# Redesigning a two-helix binder for the Toprim domain of DNA topoisomerase 1

The target is the Toprim domain of DNA topoisomerase 1 from *Pyrococcus furiosus*.

Target sequence: MILVIAEKPNVARKIAMALAEVKPIKKTLFGVPYYELIRDGKRLIVASAVGHLYGLAPKNDFFGYPIFDVEWVPVYIAEKGKEYAKDYIKLLSVLSKRVREFIVACDYDTEGEVIGYTALKYACGVDPGVAKRMKFSALTK

Starting binder sequence: GLSRAERVRRLKERLAATARALNLIRVAAERLKAKGDPEDRKLIRTFEGMMRHYRALYRETERQIRAN

Predicted structure:
């Protein structure tokens, strides 16, 4: 079974409709929709992020010191008003346990790479090597 | 660490998974193009970019298999 992770919910719906041989089944978990479909005798799950699910925050909480390391944290920890991302993270975490293969369907630019990479690594807990863009983006230039 | 045989086996699994991902993205792009909806132009370009990246990943994985 394969999990496809789109950048946004409307993209997930379009992917599901494009890949399905019959109408995809829309499901909801944590108030977040996702799609199940069959293609070439194989089951696919299509879900999405909602833009960035993760943001950078200081690793060290040293008050008054200008030098610090950063780490990826859920975006609602890094920024106010991002609590909606929590349920999307929970959905991807649950769905990731049902599958062995991942496809990231985010924009191939820098922002889309970050969205896909952080969703795979931190929400799904997987090595993004199969779905990750090559570290040498310059090779595509 | 991993033995040479185990490294090659894992790389071959990655190669197969990359090929499956590339085929699914190609099919999605072809179907969106056939629909002709102008609102899908950006998504089609995204899929075309993703296909280029997965092709490059496929070739890099092949090189890694050969190097072992």
């Amino acid at each position: 079974m394969i999990l496809v992770i789109a950048e946004k919910p409307n993209v997930a719906r379009k992917i599901a409709m494009a890949l399905a041989e019959v109408k995809p089944i829309k499901k909801t978990l944590f108030g977040v929709p996702y799609y199940e479909l069959i293609r070439d005798g194989k089951r696919l799950i299509v879900a999405s992020a909602v833009g960035h699910l993760y943001g950078l925050a200081p690793k060290n909480d040293f008050f008054g010191y200008p030098i610090f390391d950063v780490e990826w944290v859920p975006v609602y920890i890094a920024e106010k008003g991002k609590e909606y991302a929590k349920d999307y993270i929970k959905l991807l975490s649950v769905l990731s346990k049902r599958v062995r293969e991942f496809i990231v369907a985010c924009d191939y630019d820098t922002e889309g790479e970050v969205i896909g990479y952080t969703a795979l690594k931190y929400a799904c807990g997987v090595d993004p090597g199969v779905a990750k863009r090559m570290k040498f983006s310059a090779l595509t230039k | 660490g991993l033995s040479r045989a185990e490294r090659v086996r894992r790389l071959k699994e990655r190669l197969a998974a990359t090929a499956r991902a590339l085929n699914l993205i190609r099919v999605a792009a072809e179907r969106l193009k056939a629909k002709g909806d102008p609102e899908d132009r950006k998504l089609i370009r995204t899929f075309e970019g993703m296909m280029r990246h997965y092709r490059a990943l496929y070739r890099e994985t092949e090189r890694q298999i050969r190097a072992n």

Every structure and every outcome below was computed by a structure prediction model; nothing was measured in a laboratory.

## Candidate 1: H53→R

The first candidate replaced H53, on the binder's helix 2, with arginine. The modelled interface improved, so R53 joined the baseline. H53 had packed against the target's Y108. R53 kept that contact and added a salt bridge with the target's E113, a likely reason for the gain, since arginine's positive charge suits an acidic neighbor. On helix 1, L24 also picked up a contact with the target's R39.

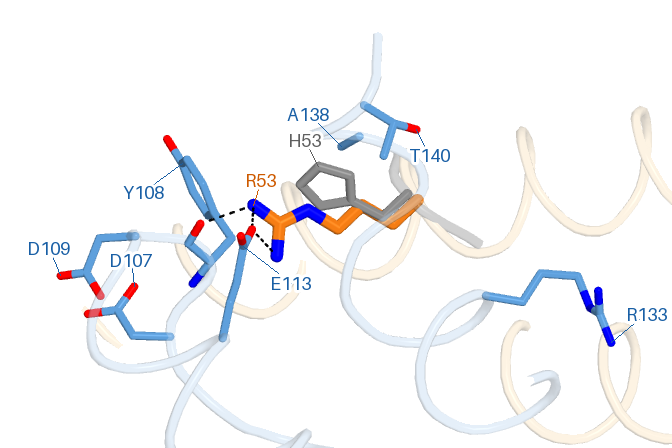
The H53→R replacement near target residues Y108 and E113, with the old side chain in gray, the new one in orange and the target's residues in blue. Throughout, dashed lines are the polar contacts of just the one model drawn; the text follows the consensus of the predictions, so the two can differ.

## Candidate 2: R55→K and L57→A

This candidate made two replacements near the end of helix 2, R55→K and L57→A. Together they were predicted to weaken binding, and the baseline stayed as it was. Neither R55 nor K55 held a lasting contact with the target. L57 had only grazed the target's M134, and A57 lost even that. Such small changes do not clearly explain the drop.

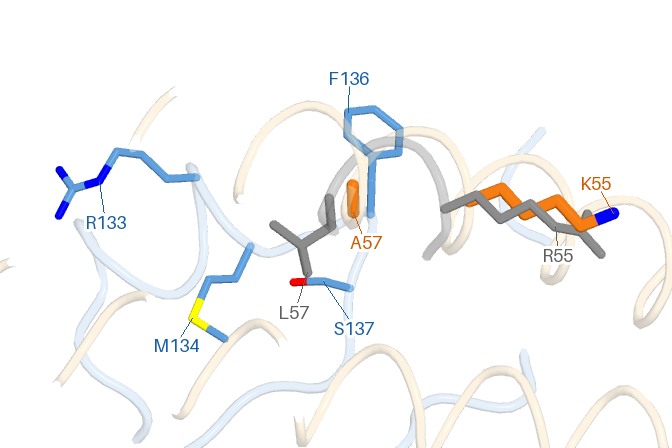
The R55→K and L57→A replacements near target residues R133, M134, F136 and S137.

## Candidate 3: A17→I, K42→E and R53→T

Three replacements came together here: A17→I on helix 1, with K42→E and R53→T on helix 2. The set was predicted to be harmful and was dropped. In the baseline, A17 packed against the target's E101, K42 formed a salt bridge with its D107, and R53 held Y108 and E113. The model could not settle on an interface for the new trio. One plausible contributor is K42→E, which set a negative charge where the partner was the acidic D107, but the three effects cannot be separated.

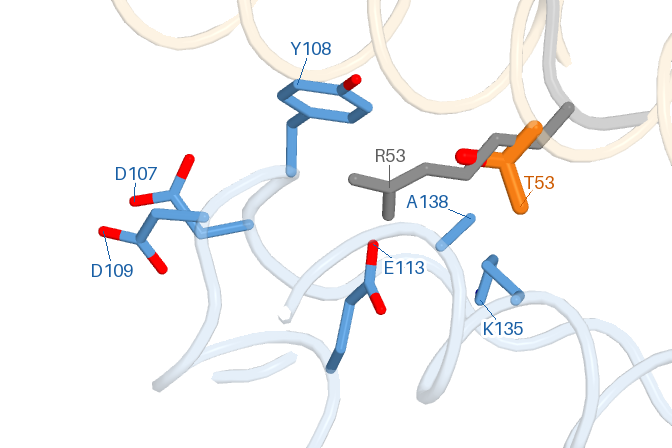
The R53→T replacement near target residues Y108, E113 and K135.

## Candidate 4: R31→Q

The single replacement R31→Q, on helix 1, was predicted to destabilize the complex severely, so R31 stayed. The arginine side chain had hydrogen-bonded to the backbone of the target's A18 and A20 and packed on A18, despite sitting close to the like-charged R39. With Q31, no trustworthy interface was predicted. Glutamine is polar and can also hydrogen-bond, so the contacts alone do not explain so large a fall.

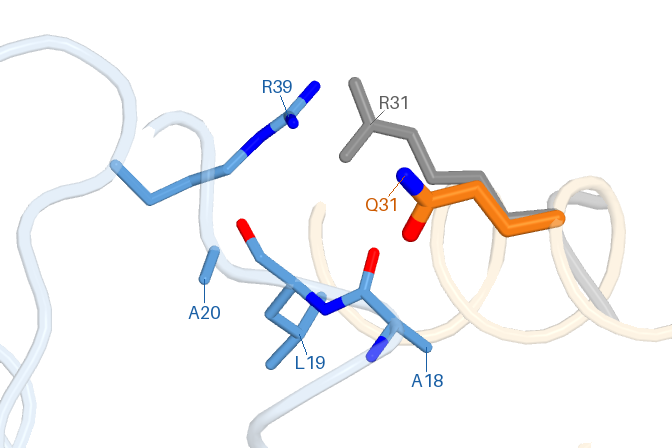
The R31→Q replacement, laid onto the baseline's pose, near target residues A18, L19, A20 and R39.

## Candidate 5: R20→M

With R20→M, another single replacement on helix 1, predicted affinity fell, and the baseline was unchanged. R20 had paired with the target's E101 in a salt bridge while lying along K42, a target residue of its own charge. The binding arrangement became uncertain with M20. The lost salt bridge probably mattered, because methionine has no charge to offer E101.

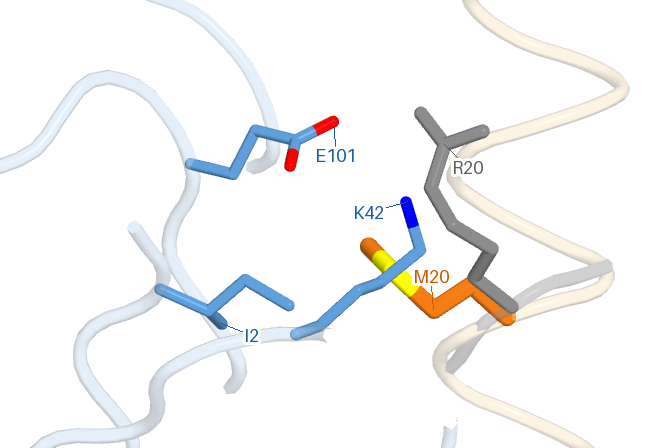
The R20→M replacement near target residues I2, K42 and E101.

## Candidate 6: G49→K, Y54→L and L57→A

This candidate combined three helix 2 replacements: G49→K, Y54→L and L57→A. The modelled interface improved, and all three were carried forward. G49 had scarcely met the target's Y108, whereas K49 formed a salt bridge with D107. Y54 gave up glancing contacts with I103, V104 and M134, and L54 packed on S137 instead. A57 again made no lasting contact. The new pairing of opposite charges at K49 may have helped most, though no candidate tested it alone.

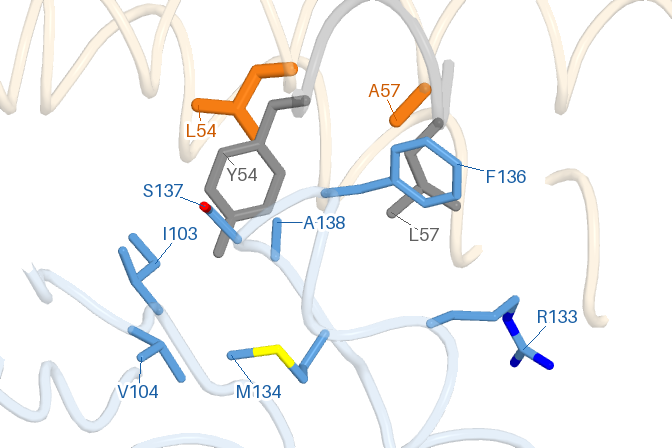
The Y54→L and L57→A replacements near target residues I103, V104, M134 and S137.

## Candidate 7: V27→D, E39→Q and R53→Y

Here V27→D on helix 1 joined E39→Q and R53→Y on helix 2. The combination was predicted to weaken binding and was not kept. V27 had packed on the target's L19; D27 turned to R39 and formed a salt bridge. Q39 still only brushed K14, as E39 had. Y53 left Y108 for K135 and F136. Elsewhere, R20 lost its packing on K42 and R31 its packing on A18. Perhaps the new salt bridge did not repay the lost nonpolar contact with L19, but the design changed in three places at once.

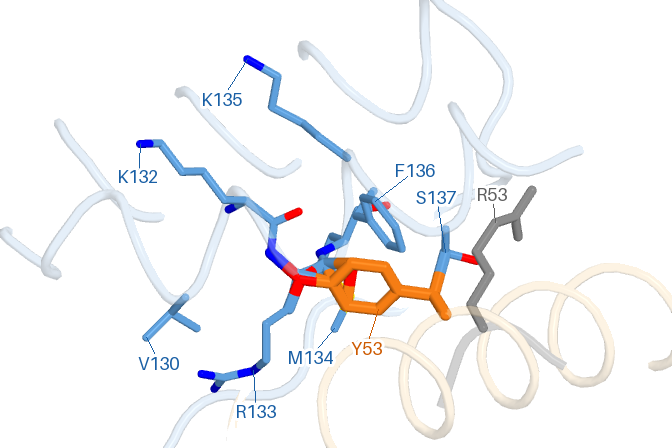
The R53→Y replacement near target residues M134, K135 and F136.

## Candidate 8: R31→G, K49→Y and R53→Y

This candidate carried R31→G on helix 1 and K49→Y and R53→Y on helix 2. It was predicted to be very harmful, and the baseline held. Before the change, R31 gripped the backbone of the target's A18 and A20, K49 paired with D107, and R53 packed on Y108. Afterwards the predicted interface was too uncertain to read. Glycine has no side chain with which to replace R31's hydrogen bonds, a likely part of the cost, although the two tyrosines may share the blame.

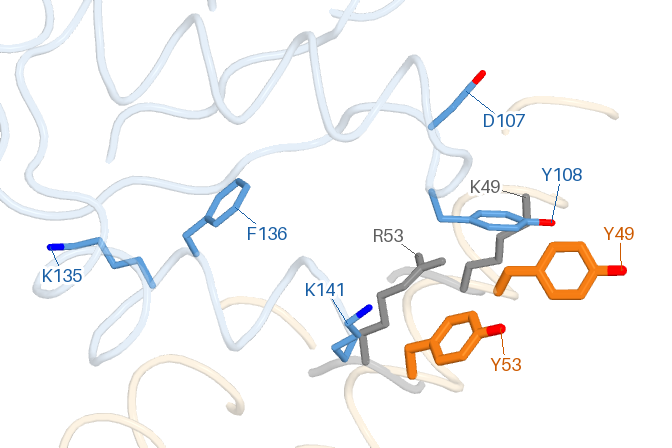
The K49→Y and R53→Y replacements near target residues D107, Y108, K135 and F136.

## Candidate 9: R31→W

Tested alone, R31→W made the modelled interface deteriorate sharply, and R31 was retained. The arginine's hydrogen bonds to the backbone of A18 and A20, and its packing on A18, had no dependable successor in the prediction. Tryptophan's large, rigid aromatic ring may simply have been too bulky for this spot beside the target's A18.

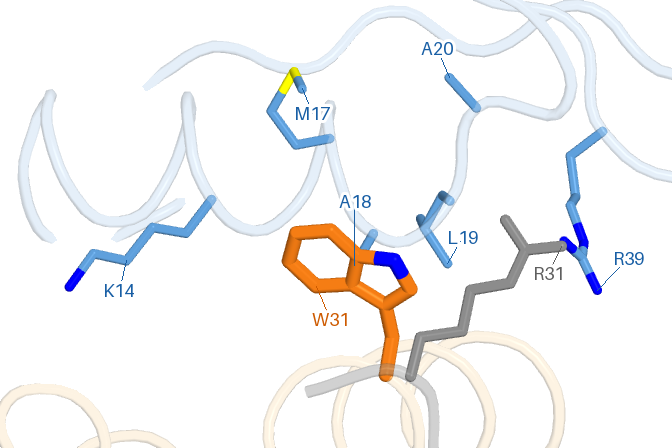
The R31→W replacement near target residues K14, A18, L19, A20 and R39.

## Candidate 10: R14→Q

The lone replacement R14→Q, early in helix 1, was predicted to weaken binding, so the baseline kept R14. That arginine had made no lasting contact, while Q14 gained a hydrogen bond to the target's R133. At the same time, A17 lost its packing on E101. That loss may have outweighed the gain, but the contacts give no firm explanation.

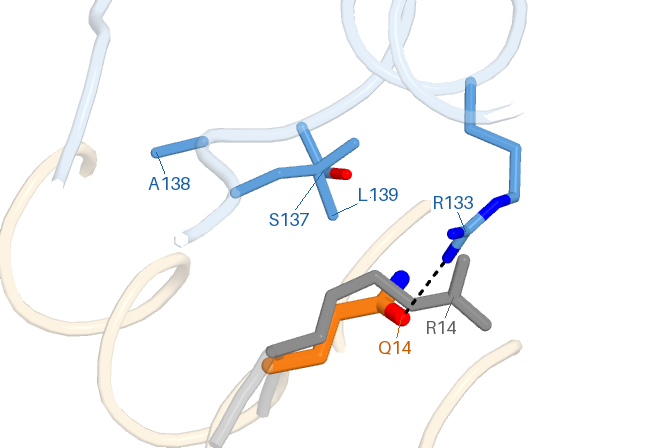
The R14→Q replacement near target residues R133, S137, A138 and L139.

## Candidate 11: V27→L and E39→K

V27→L on helix 1 was paired with E39→K on helix 2. Predicted affinity fell steeply, and neither replacement was kept. V27 had packed on the target's L19, and E39 had lightly touched K14. No reliable contacts could be read for L27 or K39. Bringing a positive charge toward the positively charged K14 is a likely problem, but the effect of the larger L27 was not separated from it.

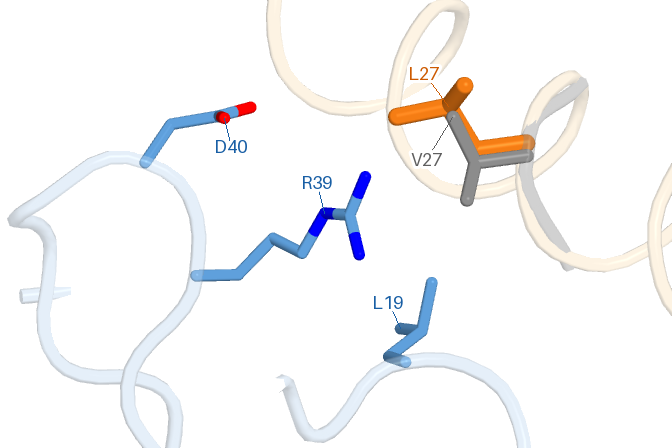
The V27→L replacement, laid onto the baseline's pose, near target residues L19, R39 and D40.

## Candidate 12: L24→I and F47→S

This pair, L24→I on helix 1 and F47→S on helix 2, was predicted to destabilize the complex badly, and the baseline did not change. L24 had packed on the target's L19, R39 and L44, and F47 on its I15. Neither new residue had a well-defined place in the prediction. Serine is small and polar, so it probably could not replace phenylalanine against I15; how much L24→I added is unknown.

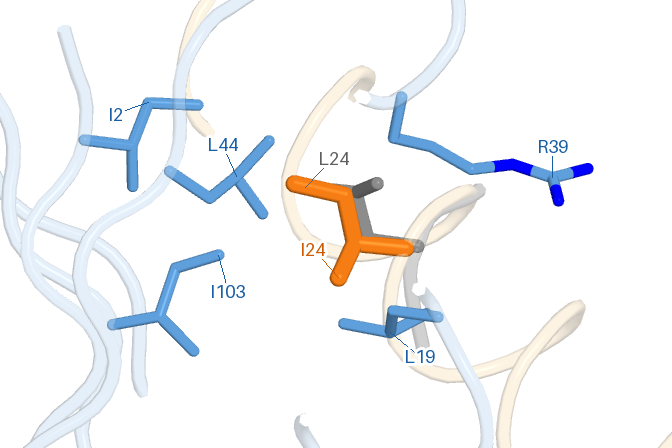
The L24→I replacement, laid onto the baseline's pose, near target residues L19, R39, L44 and I103.

## Candidate 13: R31→K

On helix 1, R31→K was predicted to strengthen binding, and K31 entered the baseline. Lysine kept the packing on the target's A18 and the positive charge near R39, but lost the hydrogen bonds to the backbone of A18 and A20. With fewer contacts than before, the listed interactions do not explain the improvement.

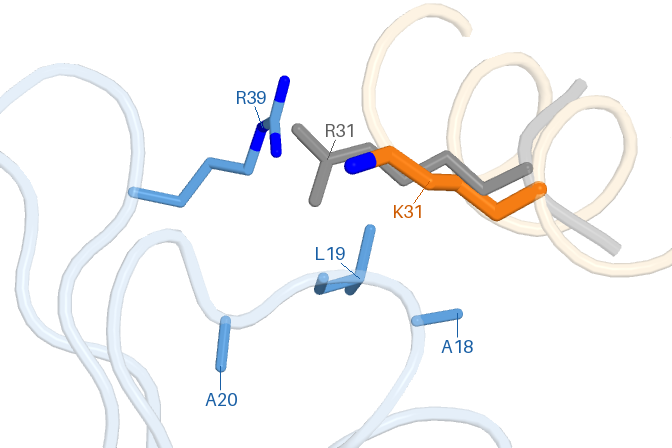
The R31→K replacement near target residues A18, L19, A20 and R39.

## Candidate 14: F47→Y and R53→A

Both replacements lay on helix 2: F47→Y and R53→A. The pair was predicted to be strongly harmful and was rejected. F47 had packed on the target's I15. R53 had packed on Y108, bridged to E113 and hydrogen-bonded to the backbone of K135. The model gave no clear interface for Y47 and A53. Alanine is too small and nonpolar to replace R53's interactions, a probable contributor, while the share due to Y47 remains open.

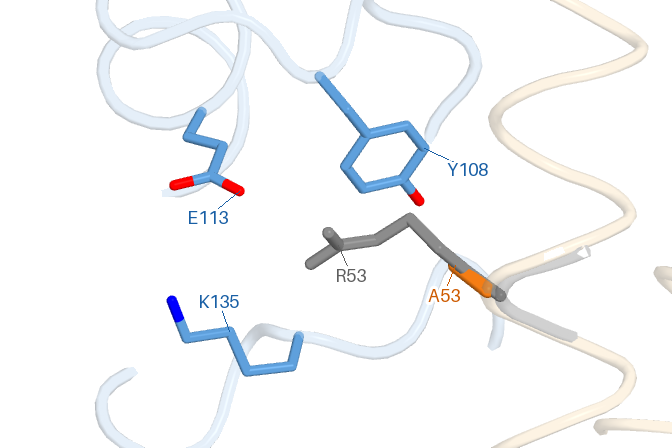
The R53→A replacement, laid onto the baseline's pose, near target residues Y108, E113 and K135.

## Candidate 15: R14→Q and I25→A

Two helix 1 replacements, R14→Q and I25→A, were predicted to stabilize the complex, and both were carried forward. R14 had sat near the like-charged R133 of the target. Q14 instead hydrogen-bonded to the backbone of A138 and T140 and to T140 itself, which may have helped. I25 had just touched I103, and A25 did not. Elsewhere, N23 gained a hydrogen bond to the target's D40, L32 packed on A18, and K42 packed on D107, while T46 lost its packing there. R14→Q had fared poorly alone, but K31 had since entered the baseline, so I25→A cannot be given the credit.

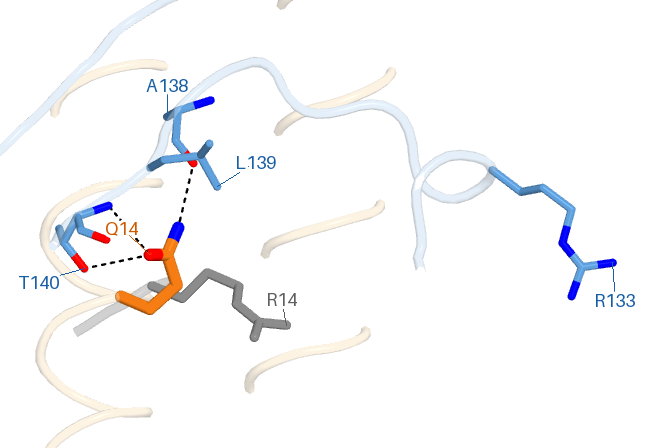
The R14→Q replacement near target residues R133, A138, L139 and T140.

## Candidate 16: L32→F

L32→F, on helix 1, was predicted to be harmless: the outcome was about level, and the baseline kept L32. F32 packed on the target's K14 and I15 as well as A18, which L32 already touched. V27 also gained R39, but R53 came close to the like-charged K135, L43 lost V11 and I15, and M50 lost I103. The larger ring's extra contacts were probably offset by these losses.

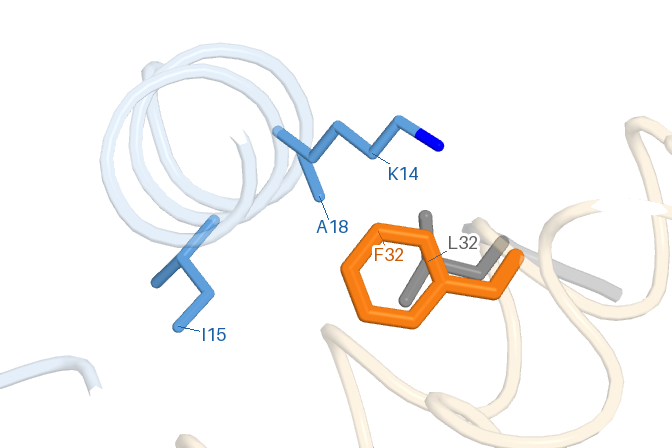
The L32→F replacement near target residues K14, I15 and A18.

## Candidate 17: K31→N and R53→M

The last candidate joined K31→N on helix 1 with R53→M on helix 2. The modelled interface improved, and both replacements were adopted. N31 still packed on the target's A18 and added a side-chain hydrogen bond to its backbone, while the like charge near R39 disappeared. M53 gave up the salt bridge with E113 and the contact with K135, kept Y108 and gained M134. Methionine's nonpolar side chain plausibly suits those two neighbors, but the pair was never split.

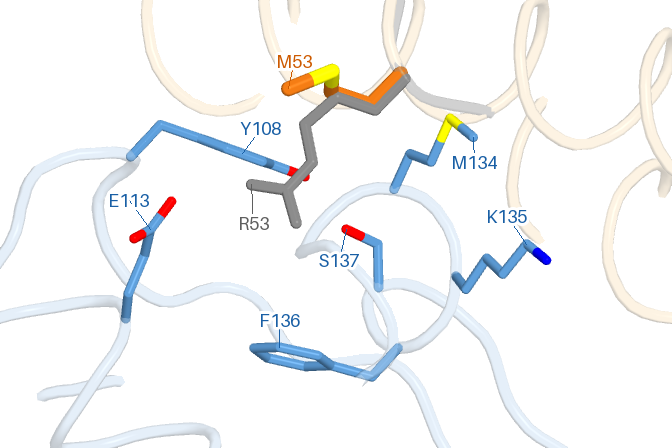
The R53→M replacement near target residues Y108, E113, M134 and K135.

## The final design

Candidate 17 was the overall best, with a confidently modelled interface and a large predicted improvement over the start. It differs from the starting binder by Q14, A25, N31, K49, M53, L54 and A57.

Final binder sequence: GLSRAERVRRLKEQLAATARALNLARVAAENLKAKGDPEDRKLIRTFEKMMRMLRAAYRETERQIRAN

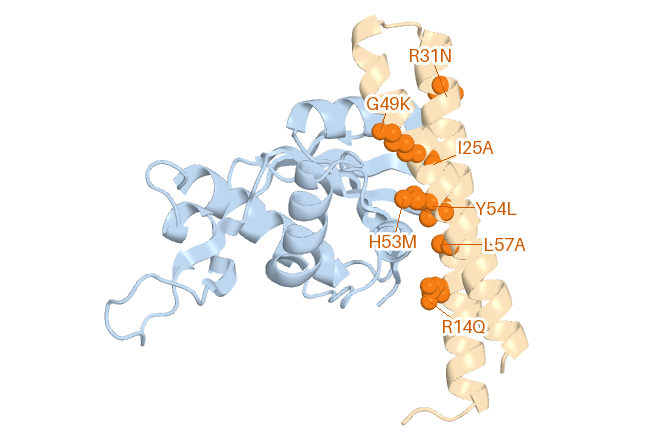
The whole final complex, with the target in pale blue, the binder in pale orange and the side chains that differ from the start as orange spheres.

## What this target wants from a binder

The predictions favor a nonpolar core across both helices. On helix 1, A21 meets the target's I103, while L24, V27 and A28 gather around L19. On helix 2, L43 and F47 cover I15, and M50 reaches I103, A105 and Y108. Swaps at L24, V27 and F47 appeared only in losing combinations, so keeping these residues is the safer choice, not a proven need.

Around that core, charges should be complementary. R20 suits E101, and its loss was costly in a single-replacement test. K42 suits D107, while E39 and D40 suit K14. Reversing the charge at position 42 or 39 is best avoided, though both reversals were tested only alongside other changes.

Position 31 needs a side chain that fits beside A18. Lysine outdid arginine, and asparagine then did well together with M53. Glutamine and tryptophan failed badly alone, and glycine failed in a combination. Why asparagine suits and glutamine does not remains unexplained.

Position 53 favors a side chain long enough to cover Y108: arginine beat histidine, and methionine later succeeded alongside N31. Threonine, alanine and tyrosine appeared only in losing sets. Q14 seems to depend on its context, K49 and L54 were favored only as part of a group, and A57 appeared in both a losing and a winning set, so those four positions carry the least certain lessons.